# Editing a nanobody against GldC

The target is gliding motility protein GldC from Sphingobacteriales bacterium UPWRP_1.

Target sequence: MSQQQPENISRVSEITFSVGLNDSNIPVLLQWDADDHPVKGKKTCKSVLIALWDGDTKNTLRIDLWTKDMEVNEMNHFFFQTLITMSDTFERATGNAELSQKMRMFAQQFAQELKLKPPSGGK

Starting nanobody, numbered sequentially along the chain: EVQLVESGGGVVQPGGSLRLSCAASGSIASVYDTAWYRQAPGKQRELVALISRTGNTSSADSVKGRFTISRVNAKDTVYLQMNSLRPEDTALYYCYMLYEDDFQYYLYWGQGTLVTVSS

The predicted pose of the binder on its target:
Amino acid sequence: MSQQQPENISRVSEITFSVGLNDSNIPVLLQWDADDHPVKGKKTCKSVLIALWDGDTKNTLRIDLWTKDMEVNEMNHFFFQTLITMSDTFERATGNAELSQKMRMFAQQFAQELKLKPPSGGK
Amino acid sequence: EVQLVESGGGVVQPGGSLRLSCAASGSIASVYDTAWYRQAPGKQRELVALISRTGNTSSADSVKGRFTISRVNAKDTVYLQMNSLRPEDTALYYCYMLYEDDFQYYLYWGQGTLVTVSS
């Protein structure tokens, strides 16, 4: 007998990822789509980091994928932006502004140590 | 899209003060972090000060107590107040902004404004 949910589901919104693999089972294409995203249709990306909190085991499952053509410098920028935005999410979710600010400072030190260059132009 | 324009650099004597400003133009959905960096000739770029989306600030140890970052929320203008300037503060100062638009994050850097501290 399944657990009774505390509240009824009024609608379902799906997020999907598609992984194209070559003959050696290496990702060469990553695509994603989301029902609630304003831009419709499959979109391509080079890297996906997924973190899933399992409430039963109290553990985090990670699914980390990137395509063969993802360059090291691109990965460095991706991690920098991920660290910054995770810091903001942590503050929003917990209210812990002090620790969130320390996370932001670490992200900037990360970027500095990797000698990340400003991107050419905006956007 | 978004463009960042720095101003306020110049030549100042040791012990003096300058106020740098960085203004964003264009349509903006959300601002997460803004900061000032600097790069002296032959040296690596370094973070000077950071202000978060919610207004919390941090600064590098080398400038703590002397430099203050602030933001005017309605205009998305970021300021760096620099007091008690020293010759080692001589550098090109860049502003940086992280924006979110349509589920994507964009980094924008200004072209920089030069600060020279010399006697």
């Amino acid at each position: 007998m399944s657990q009774q949910q505390p509240e009824n589901i009024s609608r379902v919104s799906e997020i999907t990822f598609s992984v194209g693999l070559n003959d050696s089972n290496i990702p060469v294409l990553l695509q994603w789509d989301a029902d609630d995203h304003p831009v419709k249709g499959k979109k391509t990306c080079k890297s996906v980091l997924i973190a899933l909190w399992d409430g039963d085991t109290k553990n985090t499952l990670r699914i980390d994928l990137w395509t063969k053509d993802m360059e090291v410098n691109e990965m460095n920028h991706f991690f920098f932006q991920t660290l910054i935005t995770m810091s903001d999410t942590f503050e929003r979710a917990t209210g812990n502004a002090e620790l969130s600010q320390k996370m932001r400072m670490f992200a900037q030190q990360f970027a500095q140590e990797l000698k990340l260059k400003p991107p050419s132009g905006g956007k | 899209e978004v463009q960042l324009v720095e101003s306020g650099g110049g030549v100042v004597q040791p012990g003096g003060s300058l106020r740098l400003s960085c203004a964003a133009s264009g349509s903006i959905a959300s601002v997460y972090d803004t900061a000032w960096y600097r790069q002296a000739p032959g040296k690596q770029r370094e973070l000077v000060a950071l202000i978060s989306r919610t207004g919390n600030t941090s600064s590098a140890d080398s400038v703590k107590g002397r430099f203050t970052i602030s933001r005017v929320n309605a205009k998305d203008t970021v300021y760096l107040q620099m007091n008690s300037l020293r010759p080692e503060d001589t550098a090109l100062y860049y502003c940086y902004m992280l924006y979110e638009d349509d589920f994507q994050y964009y980094l924008y850097w200004g072209q920089g404004t030069l600060v020279t501290v010399s006697s």

Every structure and binding effect here was computed rather than measured.

## 1. Y108G

Given Y108G in CDR3, the candidate was expected to bind about as well as the starting design, which remained the lead. The tyrosine had rested against target G122 and K123, hydrogen-bonding to the latter's backbone. Glycine gave this up, suggesting that the hold on the target's tail mattered little.

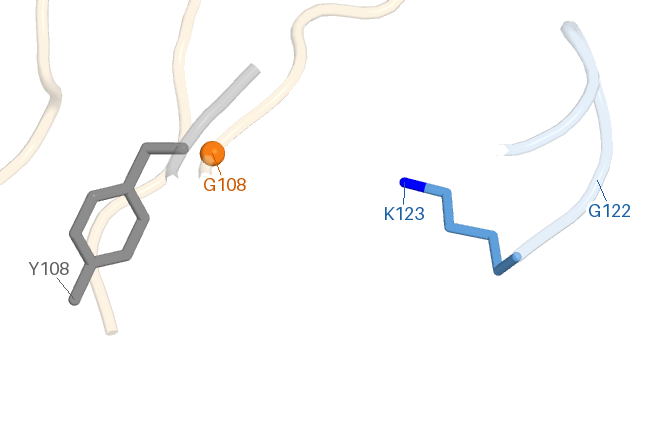
Y108G beside target G122 and K123, with the old side chain gray, the new one orange and target residues blue. Here and below, any dashes link polar atoms that lie close in one sampled model; the text counts only contacts that most of the models share.

## 2. Y105W and L107W

Following Y105W and L107W in CDR3, predicted binding improved, and this candidate became the current lead. Binder Y105 had touched target T85; tryptophan also reached Q81 and I84, hydrogen-bonding to Q81. Binder W107 kept leucine's contact with target F80 and extended across the loop from L116 to P119.

The broad rings probably covered more surface, outweighing lost framework contacts with target Q108 and P118, though neither edit was tested alone.

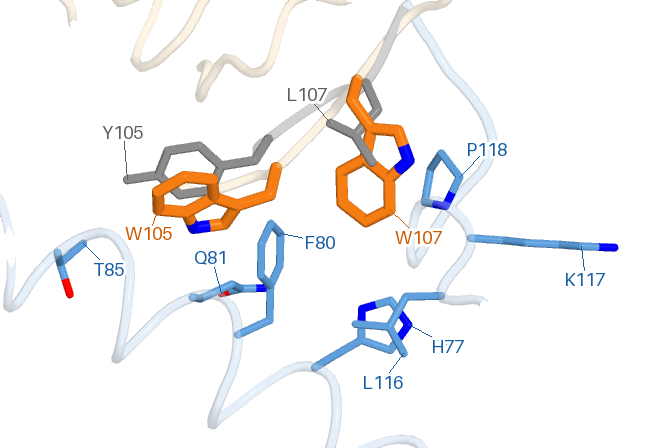
Y105W and L107W near target F80, Q81, T85 and P118, with the old binder laid onto the new pose.

## 3. Y32F, L50F, T57G and Y106L

For predicted binding, combining Y32F, L50F, T57G and Y106L across the CDRs was severely detrimental. Binder Y32 had lain against target I84 and D88, and binder L50 against R104 and Q108, while the other edited residues only grazed the target. The candidate could not be placed reliably, leaving the cause unclear.

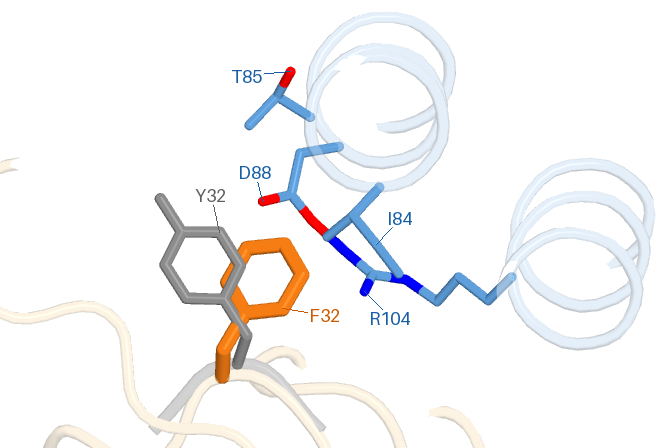
Y32F near target I84 and D88, with the variant laid onto the earlier pose.

## 4. L50D and S59I

Applied to CDR2, L50D and S59I were predicted to weaken binding. Aspartate traded leucine's packing on target R104 and Q108 for a salt bridge to R104 and contact with Q101. However, binder S52 and N56 lost their holds on those same partners, and I59 made no lasting contact. The new charge pair may not have repaid the disruption around it.

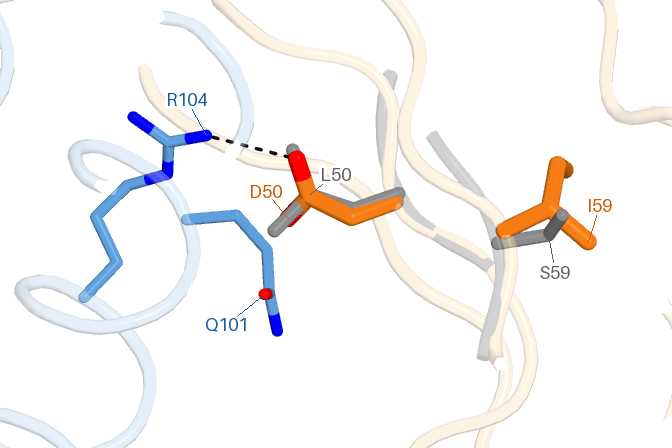
L50D and S59I with target Q101 and R104, the old binder laid onto the new pose.

## 5. Y32F and L50V

Given Y32F and L50V, the candidate was expected to fall far short of the current lead. The edits removed a hydroxyl near target I84 and D88 and shortened the side chain against R104 and Q108. No dependable binding geometry emerged. Candidate 3 had also changed both positions, so their effects remained entangled.

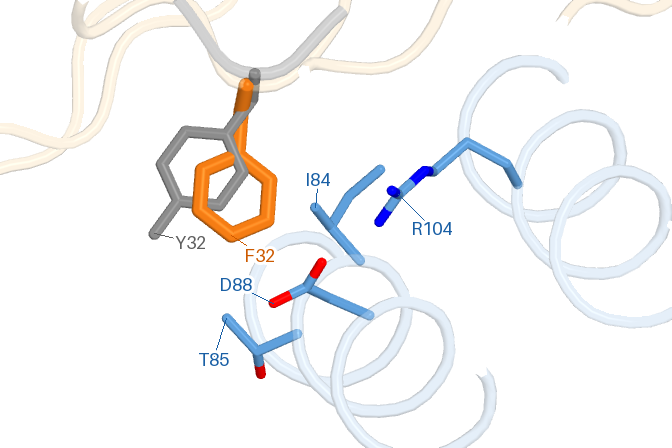
Y32F beside target I84, T85, D88 and R104.

## 6. W107D

Following W107D, the target was predicted to be bound far more weakly. Tryptophan had spanned target F80 and the L116 to P119 loop, and with aspartate the complex had no reliable arrangement. A small, charged side chain probably suited this largely hydrophobic patch poorly.

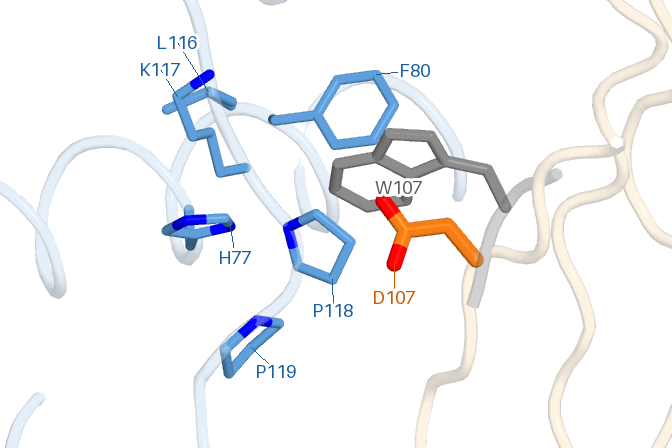
W107D among target H77, F80 and L116 to P119.

## 7. T54R

For predicted binding, T54R in CDR2 was beneficial, and the candidate became the current lead. Threonine's hydrogen bond to target E91 gave way to a salt bridge. Arginine's reach and positive charge likely made it a better partner for this acidic helix residue.

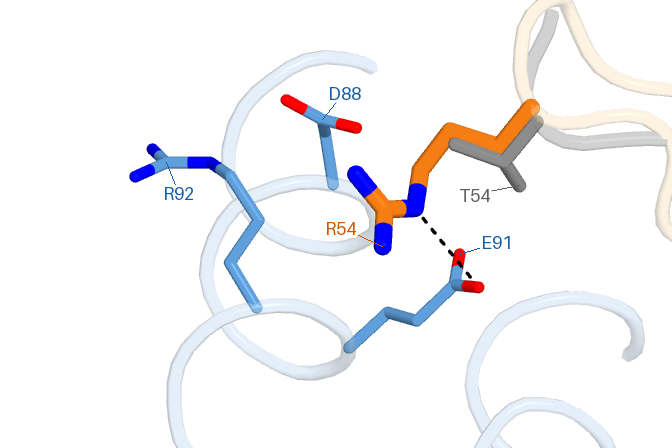
T54R beside target D88, E91 and R92.

## 8. Y32I, N56R, S58G and W107D

Applied together, Y32I, N56R, S58G and W107D were predicted to harm binding greatly. In the current lead, binder Y32 touched target I84, while binder N56 and S58 hydrogen-bonded to target Q101. The new contacts could not be modelled with confidence. W107D, already damaging alone, could have been enough to explain the result.

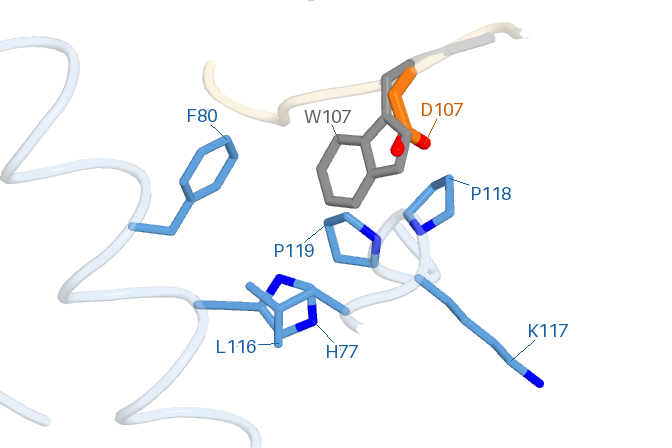
W107D near target F80 and L116 to P119, with the variant laid onto the earlier pose.

## 9. N56Y

Given N56Y in CDR2, the candidate was expected to bind less well than the current lead. Tyrosine preserved the packing on target A97 and Q101 and the backbone hydrogen bond to Q101. It merely leaned on target E91, however, where asparagine had formed a hydrogen bond, which may explain the loss.

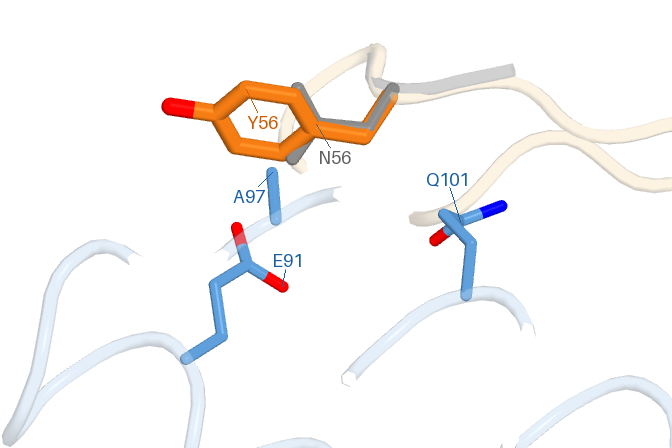
N56Y beside target E91, A97 and Q101.

## 10. Y32I, D33N, N56Y and Y106T

Following Y32I, D33N, N56Y and Y106T, modelled binding improved, and all four edits entered the current lead. Binder Y56 sat as in candidate 9, while I32, N33 and T106 only brushed the target. Framework L47 gained contact with target Q109, but the salt bridges from binder D33 to target R104 and binder R53 to target D88 disappeared.

These contacts did not explain the gain. Still, an edit that was unfavorable alone had become part of a favorable combination.

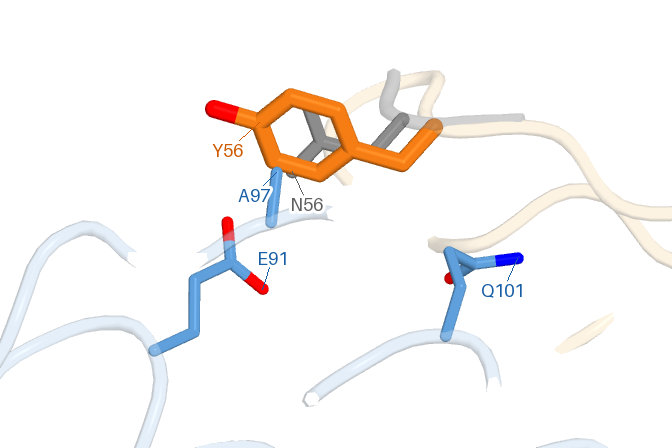
N56Y with target E91, A97 and Q101.

## 11. S52N and D102G

For computed binding, S52N in CDR2 with D102G in CDR3 was detrimental. Asparagine kept serine's contact with target R104 and added hydrogen bonds to E91 and Q101. Binder position 102 had no stable contact before or after. Yet binder L98 lost target I84, and W105 lost its hydrogen bond to target Q81, hinting that CDR3 had shifted.

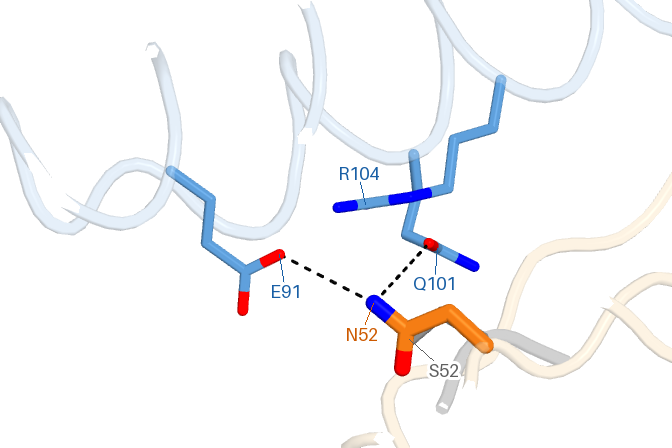
S52N beside target E91, Q101 and R104.

## 12. A29S

Applied to CDR1, A29S was predicted to be neutral and was not kept. Neither alanine nor serine engaged the target consistently. Framework L47 lost contact with target Q109 at no apparent cost.

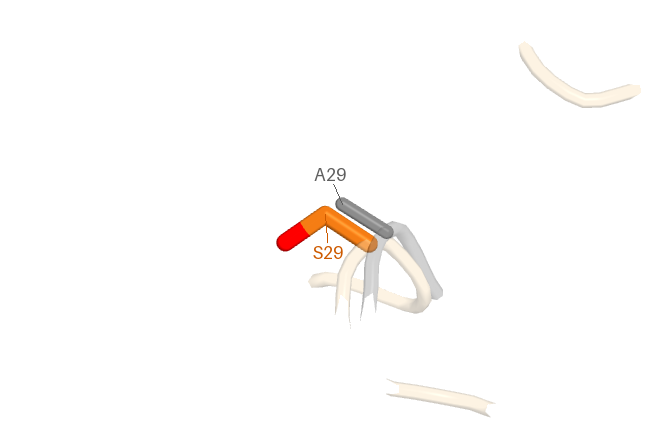
A29S, with no target residue close enough to draw.

## 13. S52E

Given S52E, the candidate was expected to trail the current lead in binding. Like serine, glutamate touched target R104, forming no salt bridge despite its opposite charge. Binder N33 and Y37 gained contacts, but Y56 lost target E91 and L98 lost target I84. An extra acid near E91 may have been unwelcome.

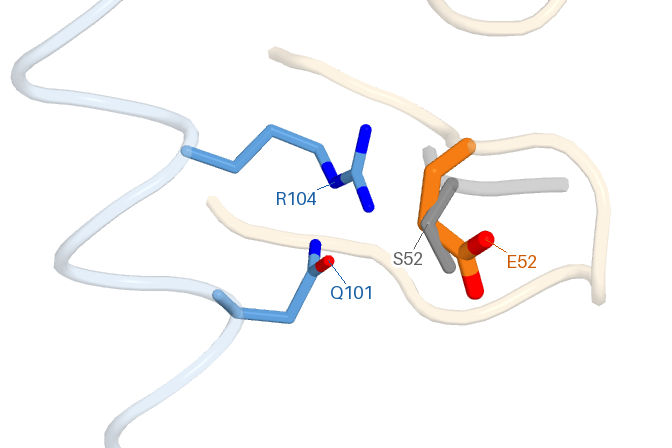
S52E beside target Q101 and R104.

## 14. T57P, S58G, W105F and W107E

Following T57P, S58G, W105F and W107E, predicted binding fell sharply, and no trustworthy complex emerged. The edits removed the side chains that hydrogen-bonded to target Q101 and Q81, and again replaced the ring against F80 with an acid. That echoed W107D, although no single edit could be blamed.

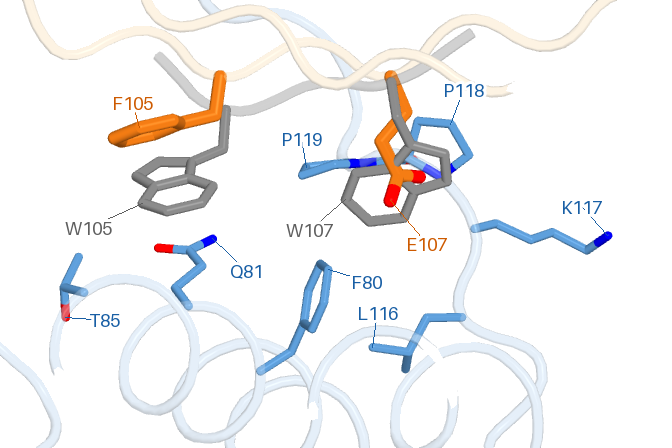
W105F and W107E near target F80, Q81, T85 and P118, with the variant laid onto the earlier pose.

## 15. S30G and S52N

For predicted binding, S30G with S52N was neutral, so the current lead stayed. Position 30 in CDR1 had no lasting target contact either way. Binder N52 again hydrogen-bonded to target E91 and Q101 without evident benefit, perhaps because those bonds merely replaced bonds to water.

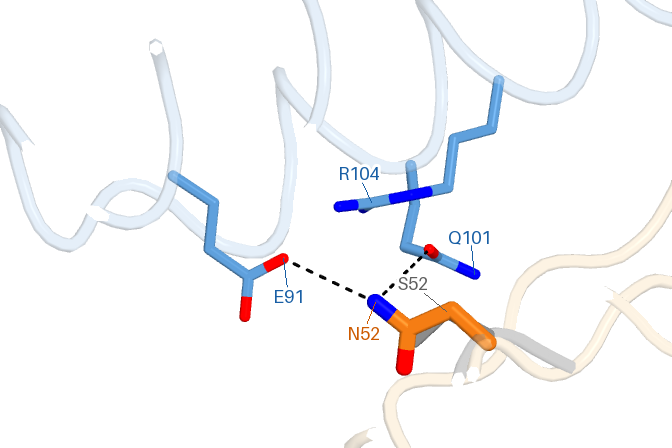
S52N with target E91, Q101 and R104.

## 16. S52N and D101E

Applied to this binder, S52N and D101E were predicted to impair binding. N52 made its familiar hydrogen bonds, and neither acid at binder position 101 held the target. As in candidate 11, binder L98 lost target I84 and W105 lost its bond to target Q81, again suggesting an indirect cost of editing CDR3.

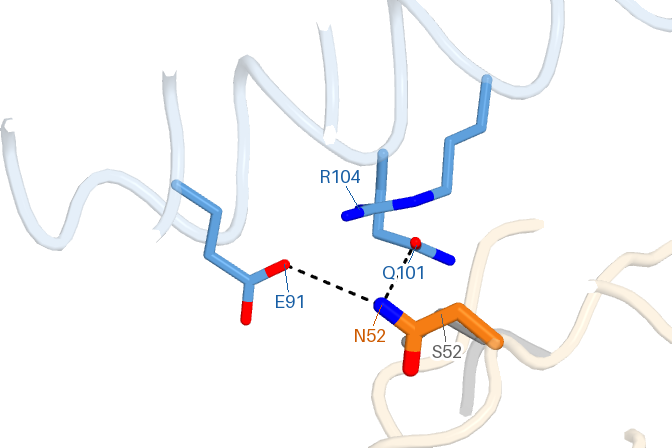
S52N near target E91, Q101 and R104.

## 17. S52N and R53G

Given S52N and R53G, the candidate was expected to roughly equal the current lead in binding, and it was not kept. Binder R53 no longer had a stable target contact for glycine to lose. Binder N52 bonded as before, and N33 gained a hydrogen bond to target R104. Binder R54 gained a salt bridge to target D88 but approached the positive R92, possibly offsetting the gains.

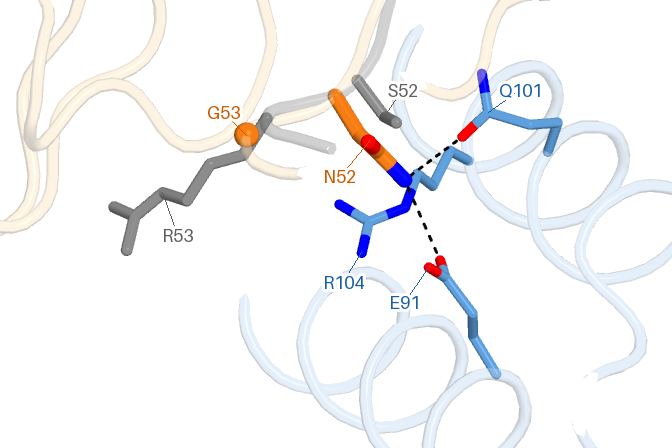
S52N and R53G with target E91, Q101 and R104.

## What GldC wants from a binder

Candidate 10 was the best overall, carrying Y32I, D33N, T54R, N56Y, Y105W, Y106T and L107W. Its predicted binding was far better than the starting design's, with moderate confidence in the modelled interface.

Final sequence: EVQLVESGGGVVQPGGSLRLSCAASGSIASVINTAWYRQAPGKQRELVALISRRGYTSSADSVKGRFTISRVNAKDTVYLQMNSLRPEDTALYYCYMLYEDDFQWTWYWGQGTLVTVSS

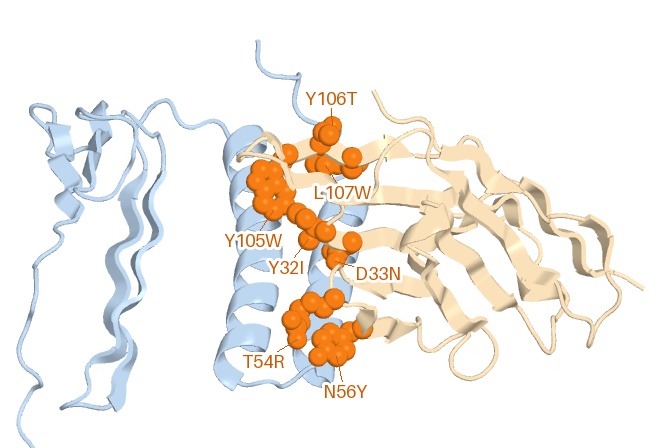
The final complex, with the target pale blue, the binder pale orange and side chains that differ from the start as orange spheres.

The predictions favored large aromatic side chains in CDR3: W105 against target Q81, I84 and T85, and W107 against target H77, F80 and the L116 to P119 loop. Binder L98 added hydrophobic contact with target F80 and I84, and Y96 hydrogen-bonded to target Q108.

In CDR2, they favored a positive R54 opposite target E91. Leucine at 50 and a small serine at 52 lay against target R104, while S58 and the backbone of Y56 hydrogen-bonded to target Q101. Tyrosine at 56 was favored only in combination. Framework R45 and L47 extended the interface to target Q112, M105 and Q109.

The predictions argued against acids at binder positions 107 and 52. Less certainly, because those edits never came alone, they also discouraged replacing L50, putting phenylalanine at 32, or altering binder D101 and D102, which may support CDR3 without touching the target.